The target was a DUF1540 domain-containing protein from Bacillota.

Target sequence: MSKINCSVDNCSHNNKGICYANRIDIQGNKATSIEHTACASFLDNSVYSTLTNNTNDNGACSCLCCKVRTCNYNENNLCTLESIKVSPDNKKPNIYSETSCSSFEYK

Starting binder sequence: SKKAFKKQIKLVQKEVILNAKAIIKEAGLDVDKMMKKQRPRIIKVLSGAKSEKELAMLAVNAIIELFDIVDKLQ

The two are predicted to dock like this:
């Protein structure tokens, strides 16, 4: 299970750089670069509020499904890294596609 | 409050619908055609949320399921 560090600080699941979502899915089945990946679990805190407590009851997120089959670290939709980093692409993201797995490495 | 929560559901429905349209468009599929089915599904599923935690989980799940649907159609 991978630890999830996240610099997308406007995501409702983010608390001080740690992801508290119940589950994270990284999308980008045919990605060839970091920007082609996306965190499908992104929730804009302007919509969901940081006060909603949409976090995992058991603490930091430990459930990662990676659909990025082109990543060197993807094995059967699981990540072989002990930790990953989710980052905004260019600015404060407004939509899931403006987030990325910055640990991605093309095969 | 219950009134505030129902308003939050409607805001989340709008956001998920916006994301769904973007996903379909990015996949090169007909947005209007697919949203005829997806919009009522998203509204119904999220309206069933009983807490903020459940609402967030249902929203993420709806997006993930849409990605699976789109992947199979490509």
């Amino acid at each position: 299970m991978s630890k999830i560090n996240c610099s997308v600080d406007n995501c409702s699941h983010n608390n001080k750089g740690i992801c508290y979502a119940n589950r994270i899915d990284i999308q980008g089945n045919k990605a060839t670069s970091i920007e082609h990946t996306a965190c499908a679990s992104f929730l804009d805190n302007s919509v969901y509020s940081t006060l909603t407590n949409n976090t995992n009851d058991n603490g930091a997120c430990s459930c990662l499904c990676c659909k990025v089959r082109t990543c060197n670290y993807n094995e059967n939709n699981l990540c072989t890294l002990e930790s990953i980093k989710v980052s905004p692409d260019n600015k404060k993201p407004n939509i899931y596609s403006e987030t990325s797995c910055s640990s991605f490495e093309y095969k | 409050s219950k009134k505030a929560f129902k308003k939050q559901i409607k805001l989340v429905q709008k956001e998920v619908i916006l994301n769904a349209k973007a996903i379909i468009k990015e996949a090169g599929l007909d947005v209007d055609k697919m949203m005829k089915k997806q919009r009522p599904r998203i509204i119904k599923v999220l309206s069933g949320a009983k807490s903020e935690k459940e609402l967030a989980m249902l929203a993420v799940n709806a997006i993930i399921e849409l990605f699976d649907i789109v992947d199979k159609l490509q």

Every structure and effect described here was predicted by computation rather than measured.

In the first round, the swap F67Y was predicted to impair binding, so the starting design remained the baseline. The binder's Phe67, on helix 3, had rested against target residues Gln27, Ala40 and Tyr96. With tyrosine, no reliable bound arrangement emerged. The two rings differ by only a hydroxyl, which suggested that this site had little room for it or no partner to offer it.

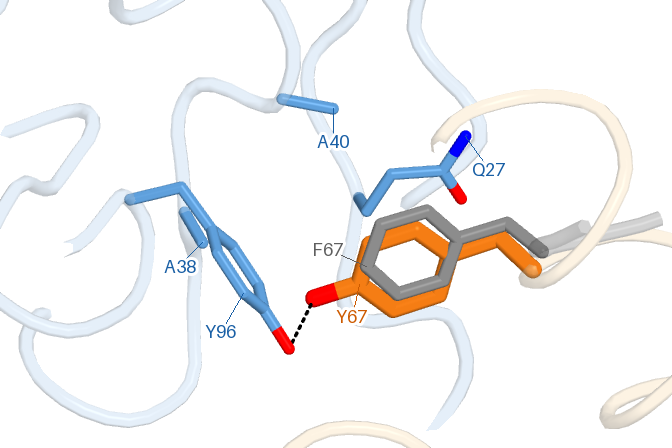
F67Y beside target Gln27, Ala40 and Tyr96, with the old side chain in gray, the new one in orange and target residues in blue. Only one of the repeated predictions is pictured each time, with dashes for its possible hydrogen bonds; only those that persist from model to model count as bonds in the text.

Carrying L11A in round two, the binder was expected to bind like the baseline, which stayed in place. On helix 1, leucine and alanine alike only grazed the target's Val47, so shortening the side chain probably gave up little.

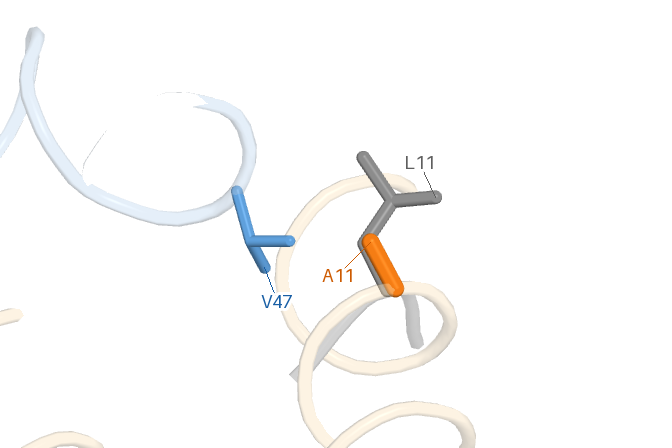
L11A near target Val47.

In round three, the modelled interface with V12F was likely as good as the baseline's. The binder's Val12, on helix 1, lay against target Tyr48, and phenylalanine reached Val47 as well. The larger nonpolar group appeared to fit without adding any advantage, and it was not kept.

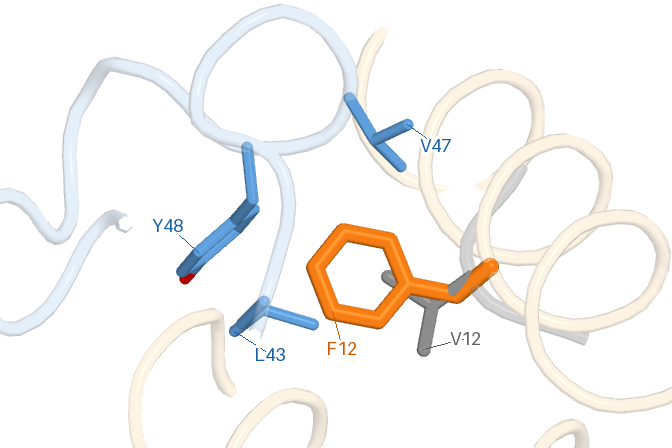
V12F with target Leu43, Val47 and Tyr48.

Round four gave reason to expect that V16L/K53R would make binding neither stronger nor weaker. On helix 1, Val16 had no lasting contact, and leucine merely brushed target Tyr48. On helix 3, arginine preserved the positive charge of Lys53 and its salt bridge to target Asp57. Neither swap was retained.

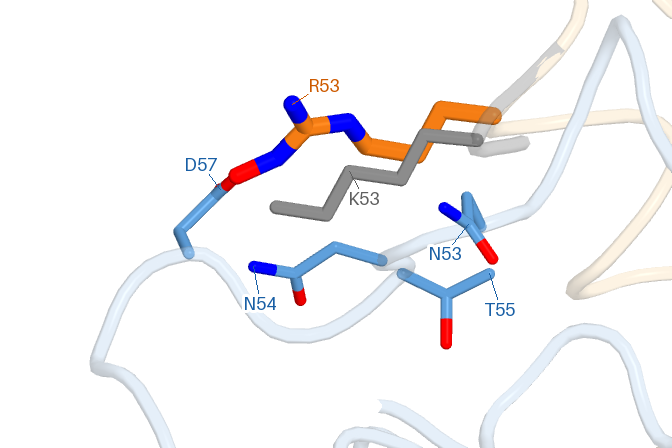
K53R with target Asn54 and Asp57.

The V60Q variant of round five performed on par with the baseline in the prediction and was set aside. The binder's Val60, on helix 3, had packed against target Ser41 and Leu43, whereas glutamine hydrogen-bonded to the backbone of target Arg23. The polar contact may have roughly repaid the lost packing.

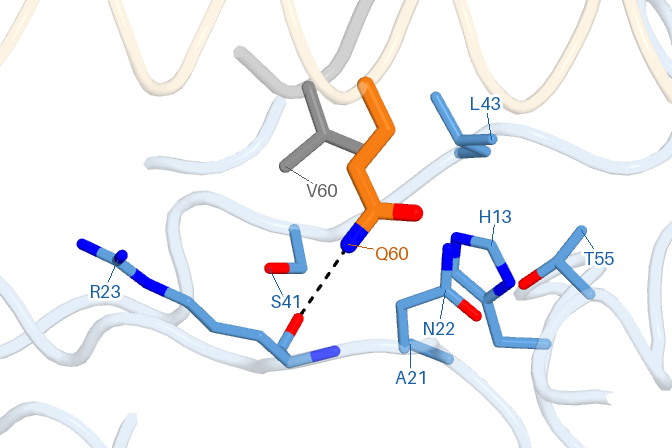
V60Q among target Arg23, Ser41 and Leu43.

For E52N, in round six, the computation indicated unaltered binding, and the baseline stood. The shorter, neutral side chain on helix 3 leaned on target Leu51 instead of Thr52, while the binder's Gln8 gained a hydrogen bond to the backbone of target Val47. A negative charge at position 52 therefore seemed dispensable.

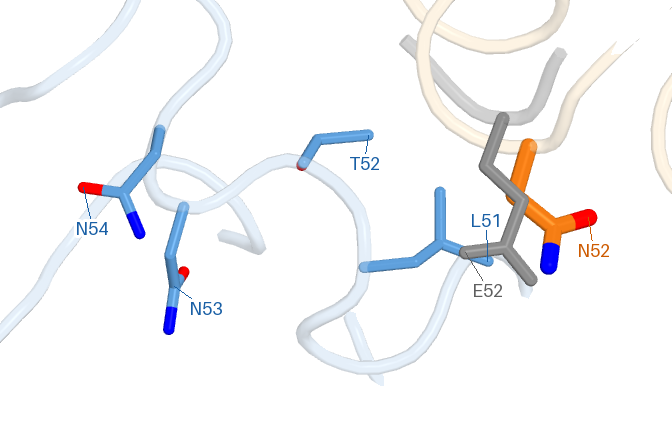
E52N beside target Leu51 and Thr52.

With Q8K/I64Y in round seven, the binder was predicted to bind better, and it became the baseline. On helix 1, position 8 moved its hydrogen bond from the backbone of target Tyr48 to that of Val47. On helix 3, Ile64 had lain against target Asp25. Tyrosine kept that contact, reached target Ala40, and hydrogen-bonded to target Ser41 and the Arg23 backbone, although the binder's Val60 lost touch with Ser41. A ring tipped with a hydroxyl plausibly suited this partly polar surface, but neither swap was tested alone.

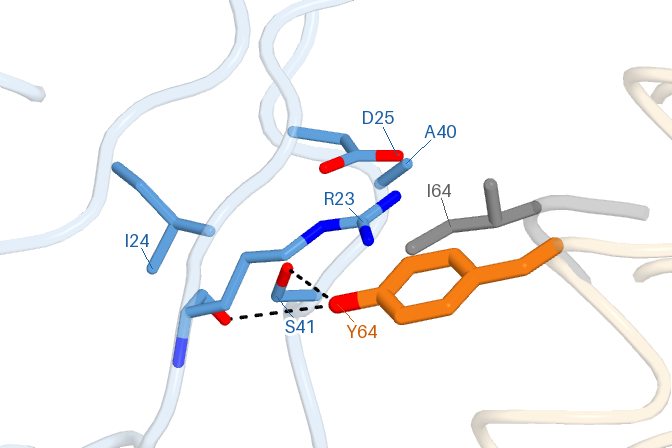
I64Y with target Arg23, Asp25, Ala40 and Ser41.

In round eight, the computed interface with V12R was far worse than the baseline's, and the swap was discarded. The binder's Val12 had sat against target Tyr48, but the arginine variant could not be placed with confidence. A long, charged side chain was probably costly to bury where valine and phenylalanine had both been accommodated.

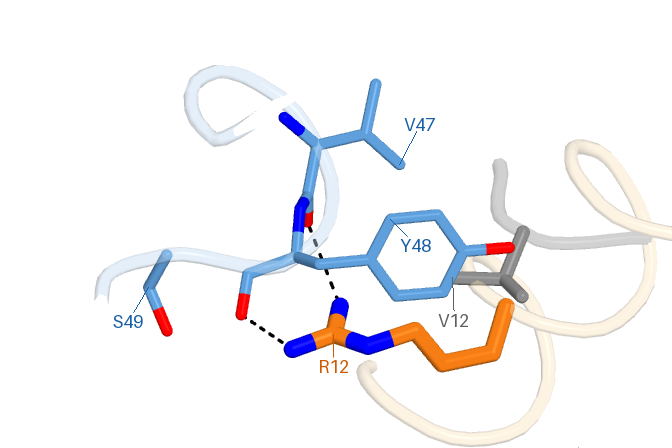
V12R near target Val47, Tyr48 and Ser49.

There was reason to expect that F67S, in round nine, would make binding much weaker, so it too was dropped. No dependable complex was obtained, and serine was presumably too small and polar to replace a ring spanning target Gln27, Ala40 and Tyr96. Together with the tyrosine result, this pointed to a site selective for both shape and nonpolar character.

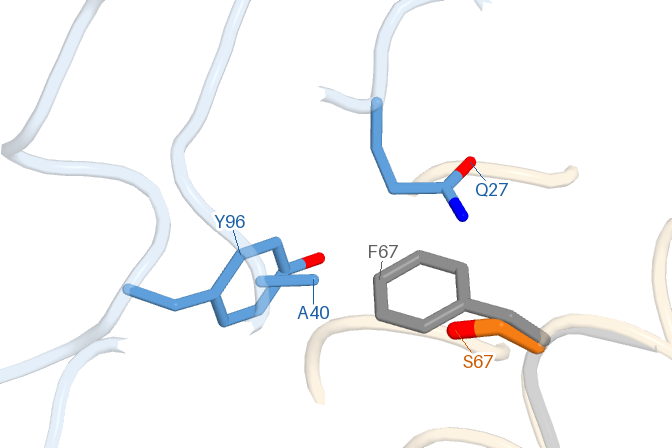
F67S laid onto the earlier design's pose, with target Gln27, Ala40 and Tyr96.

In round ten, the I63R variant performed far better than the baseline in the prediction and replaced it. Ile63, on helix 3, had hardly reached target Ala40, whereas arginine hydrogen-bonded to the backbone of both Ala40 and Phe42. Its length and multiple donors probably suited the carbonyl oxygens of this target loop.

Helix 1 also engaged differently. The binder's Glu15 gained a hydrogen bond to target Tyr48 and no longer lay near the like charge of target Asp44, while the binder's Asn19 met target Tyr96 and bonded to its backbone. On helix 3, Tyr64 lost its bond to target Arg23.

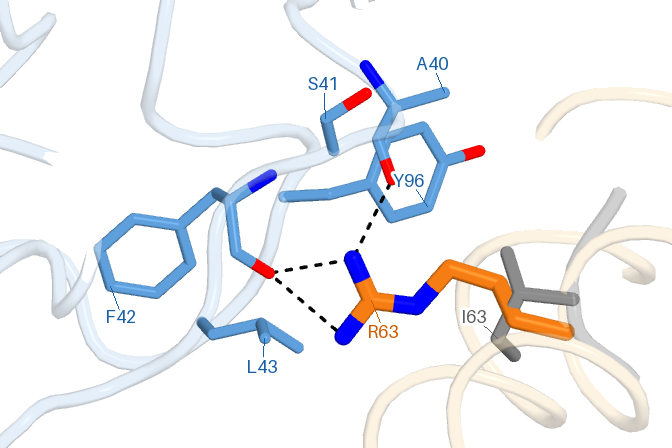
I63R with target Ala40, Phe42 and Tyr96.

Modelling of V60L in round eleven indicated improved binding, and the swap joined the baseline. The binder's Val60 had by then been touching target Leu43 and Asn54, and leucine kept only Leu43. Nearby, the binder's Ala56 gained contact with target Leu51, and its Met57 left target Asn53. Since glutamine had brought no gain here, a better nonpolar fit was a plausible explanation.

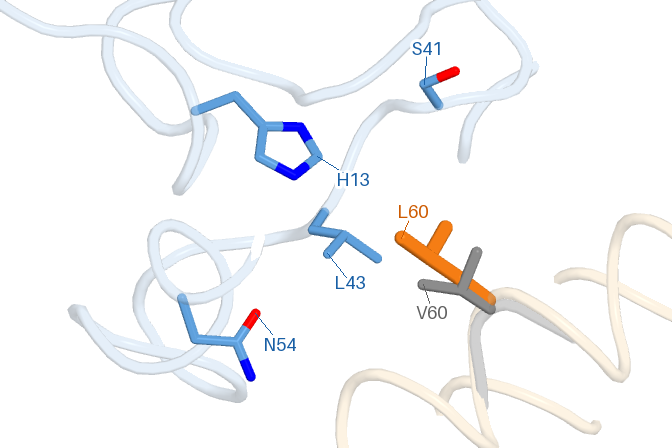
V60L among target Ser41, Leu43 and Asn54.

Carrying L11K/R63Q in round twelve, the binder was expected to bind much like the baseline, and the pair was not adopted. Gln63 only skimmed target Ala40 and Tyr48, forfeiting arginine's backbone bonds, and the binder's Glu15 lost target Tyr48 and again lay near Asp44. However, Lys11 settled against target Val47 and hydrogen-bonded to the Ser46 backbone, and the binder's Asp68 formed a salt bridge with target Lys67. Gains and losses may have cancelled.

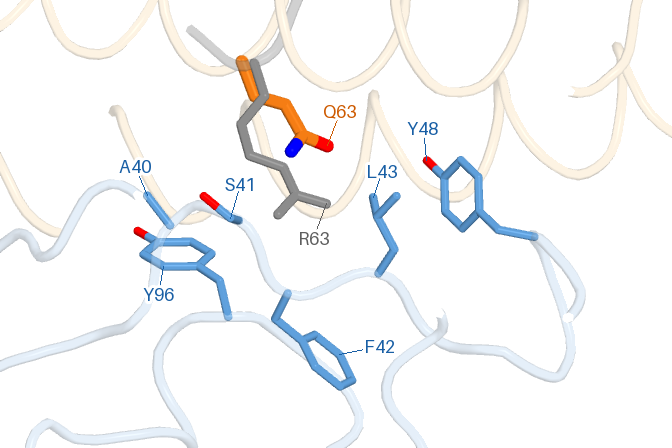
R63Q with target Ala40, Phe42 and Tyr48.

In round thirteen, the predicted interface with E15Y/R63M was likely worse than that of the baseline, which was retained. The binder's Glu15 had contacted target Val47 and Tyr48, with a hydrogen bond to the latter. Tyrosine instead lay along target Leu43, Asp44 and Val47 and bonded to the backbone of Phe42 and Asp44. Met63, lacking side-chain donors, only brushed target Ala40 and Leu43, and the binder's Ala59 lost target Tyr48. These losses may have outweighed the new contacts, though neither swap could be blamed alone.

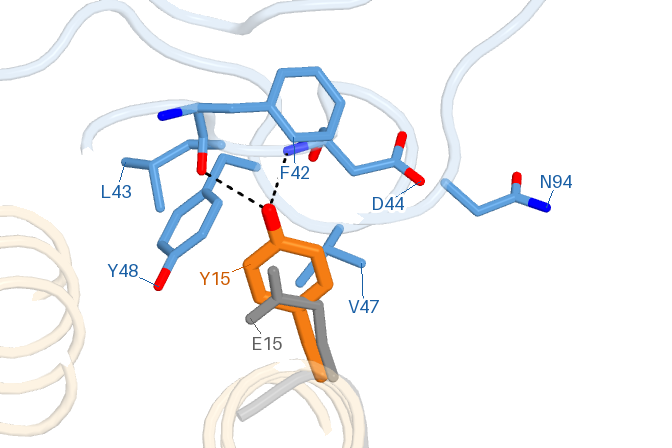
E15Y with target Phe42, Leu43, Asp44, Val47 and Tyr48.

Round fourteen gave grounds to expect that V16A would strengthen binding, and it was carried forward. Both valine and alanine made only glancing contact with target Tyr48, and the binder's Leu18 lost its contact with target Ile95. The contacts did not explain the gain.

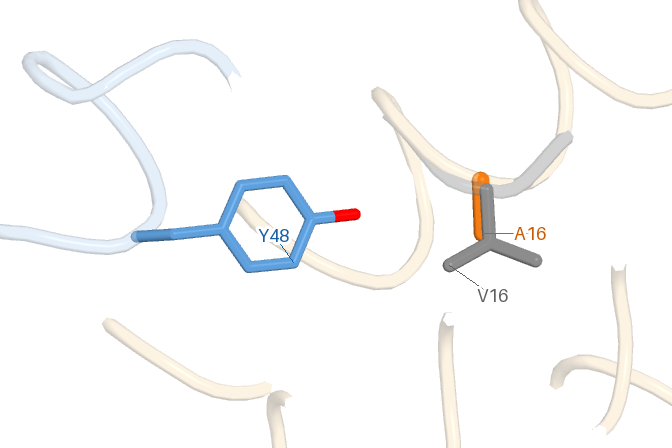
V16A near target Tyr48.

The V12M/K53Y variant of round fifteen fared worse than the baseline in the computation and was left behind. Methionine, like valine, rested on target Val47 and Tyr48. The binder's Lys53 now lay against target Asn54 and bonded to its backbone, and tyrosine did the same. With the partners unchanged, neither the cause nor the responsible swap was evident.

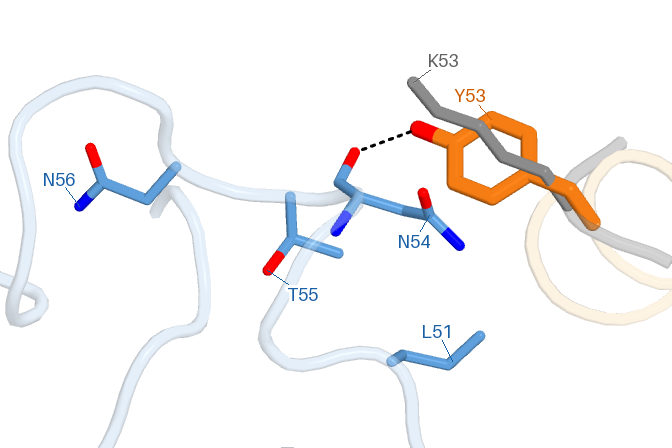
K53Y with target Leu51 and Asn54.

For E15N/E52Q, in round sixteen, the prediction was improved binding, and both swaps were kept. In the baseline, the binder's Glu15 touched target Val47 and Tyr48 but no longer made a hydrogen bond there. Asparagine preserved the packing and bonded to target Tyr48 and the Asn94 backbone. Gln52 turned a marginal contact with target Ser49 into a hydrogen bond, while the binder's Tyr64 lost target Ala40. Amides can donate hydrogen bonds as well as accept them, which may have favored them over carboxylates, although their separate contributions were unresolved.

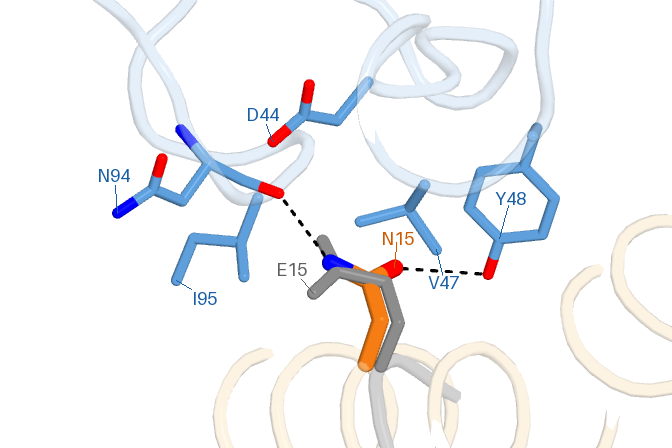
E15N with target Val47, Tyr48 and Asn94.

The best design overall combined Q8K/E15N/V16A/E52Q/V60L/I63R/I64Y. It was predicted to bind far better than the starting design, with a confidently modelled interface.

Final binder sequence: SKKAFKKKIKLVQKNAILNAKAIIKEAGLDVDKMMKKQRPRIIKVLSGAKSQKELAMLALNARYELFDIVDKLQ

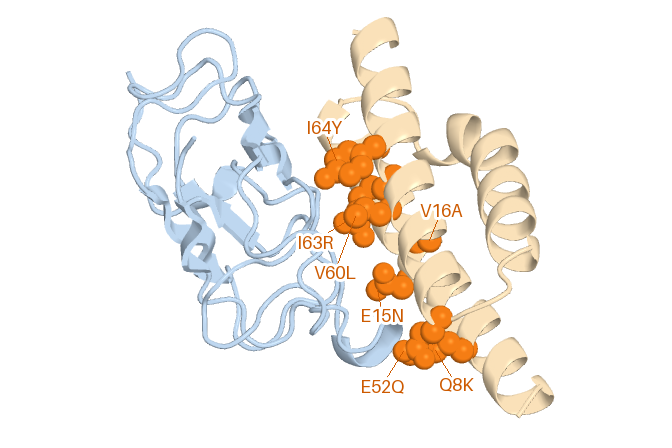
The final complex, with the target in pale blue, the binder in pale orange and the side chains that differ from the start as orange spheres.

Overall, the predictions favored nonpolar packing combined with hydrogen bonds to the backbone of the target's loops. On binder helix 3, this meant Phe67 against target Gln27, Ala40 and Tyr96, and Leu60 against target Ser41 and Leu43. It also meant a long donor, Arg63, reaching the target backbone at Ala40 and Phe42. Tyr64 and Gln52, each adopted as part of a pair, supplied hydrogen bonds to target Ser41 and Ser49, respectively.

On binder helix 1, the favored arrangement covered target Val47 and Tyr48 with nonpolar Leu11 and Val12 and hydrogen-bonding Lys8 and Asn15, kept position 16 small, and set Asn19 and Ile23 beside target Tyr96. The predictions argued most strongly against arginine at binder position 12 and serine at 67. They also disfavored tyrosine at 67 and the combinations E15Y/R63M and V12M/K53Y.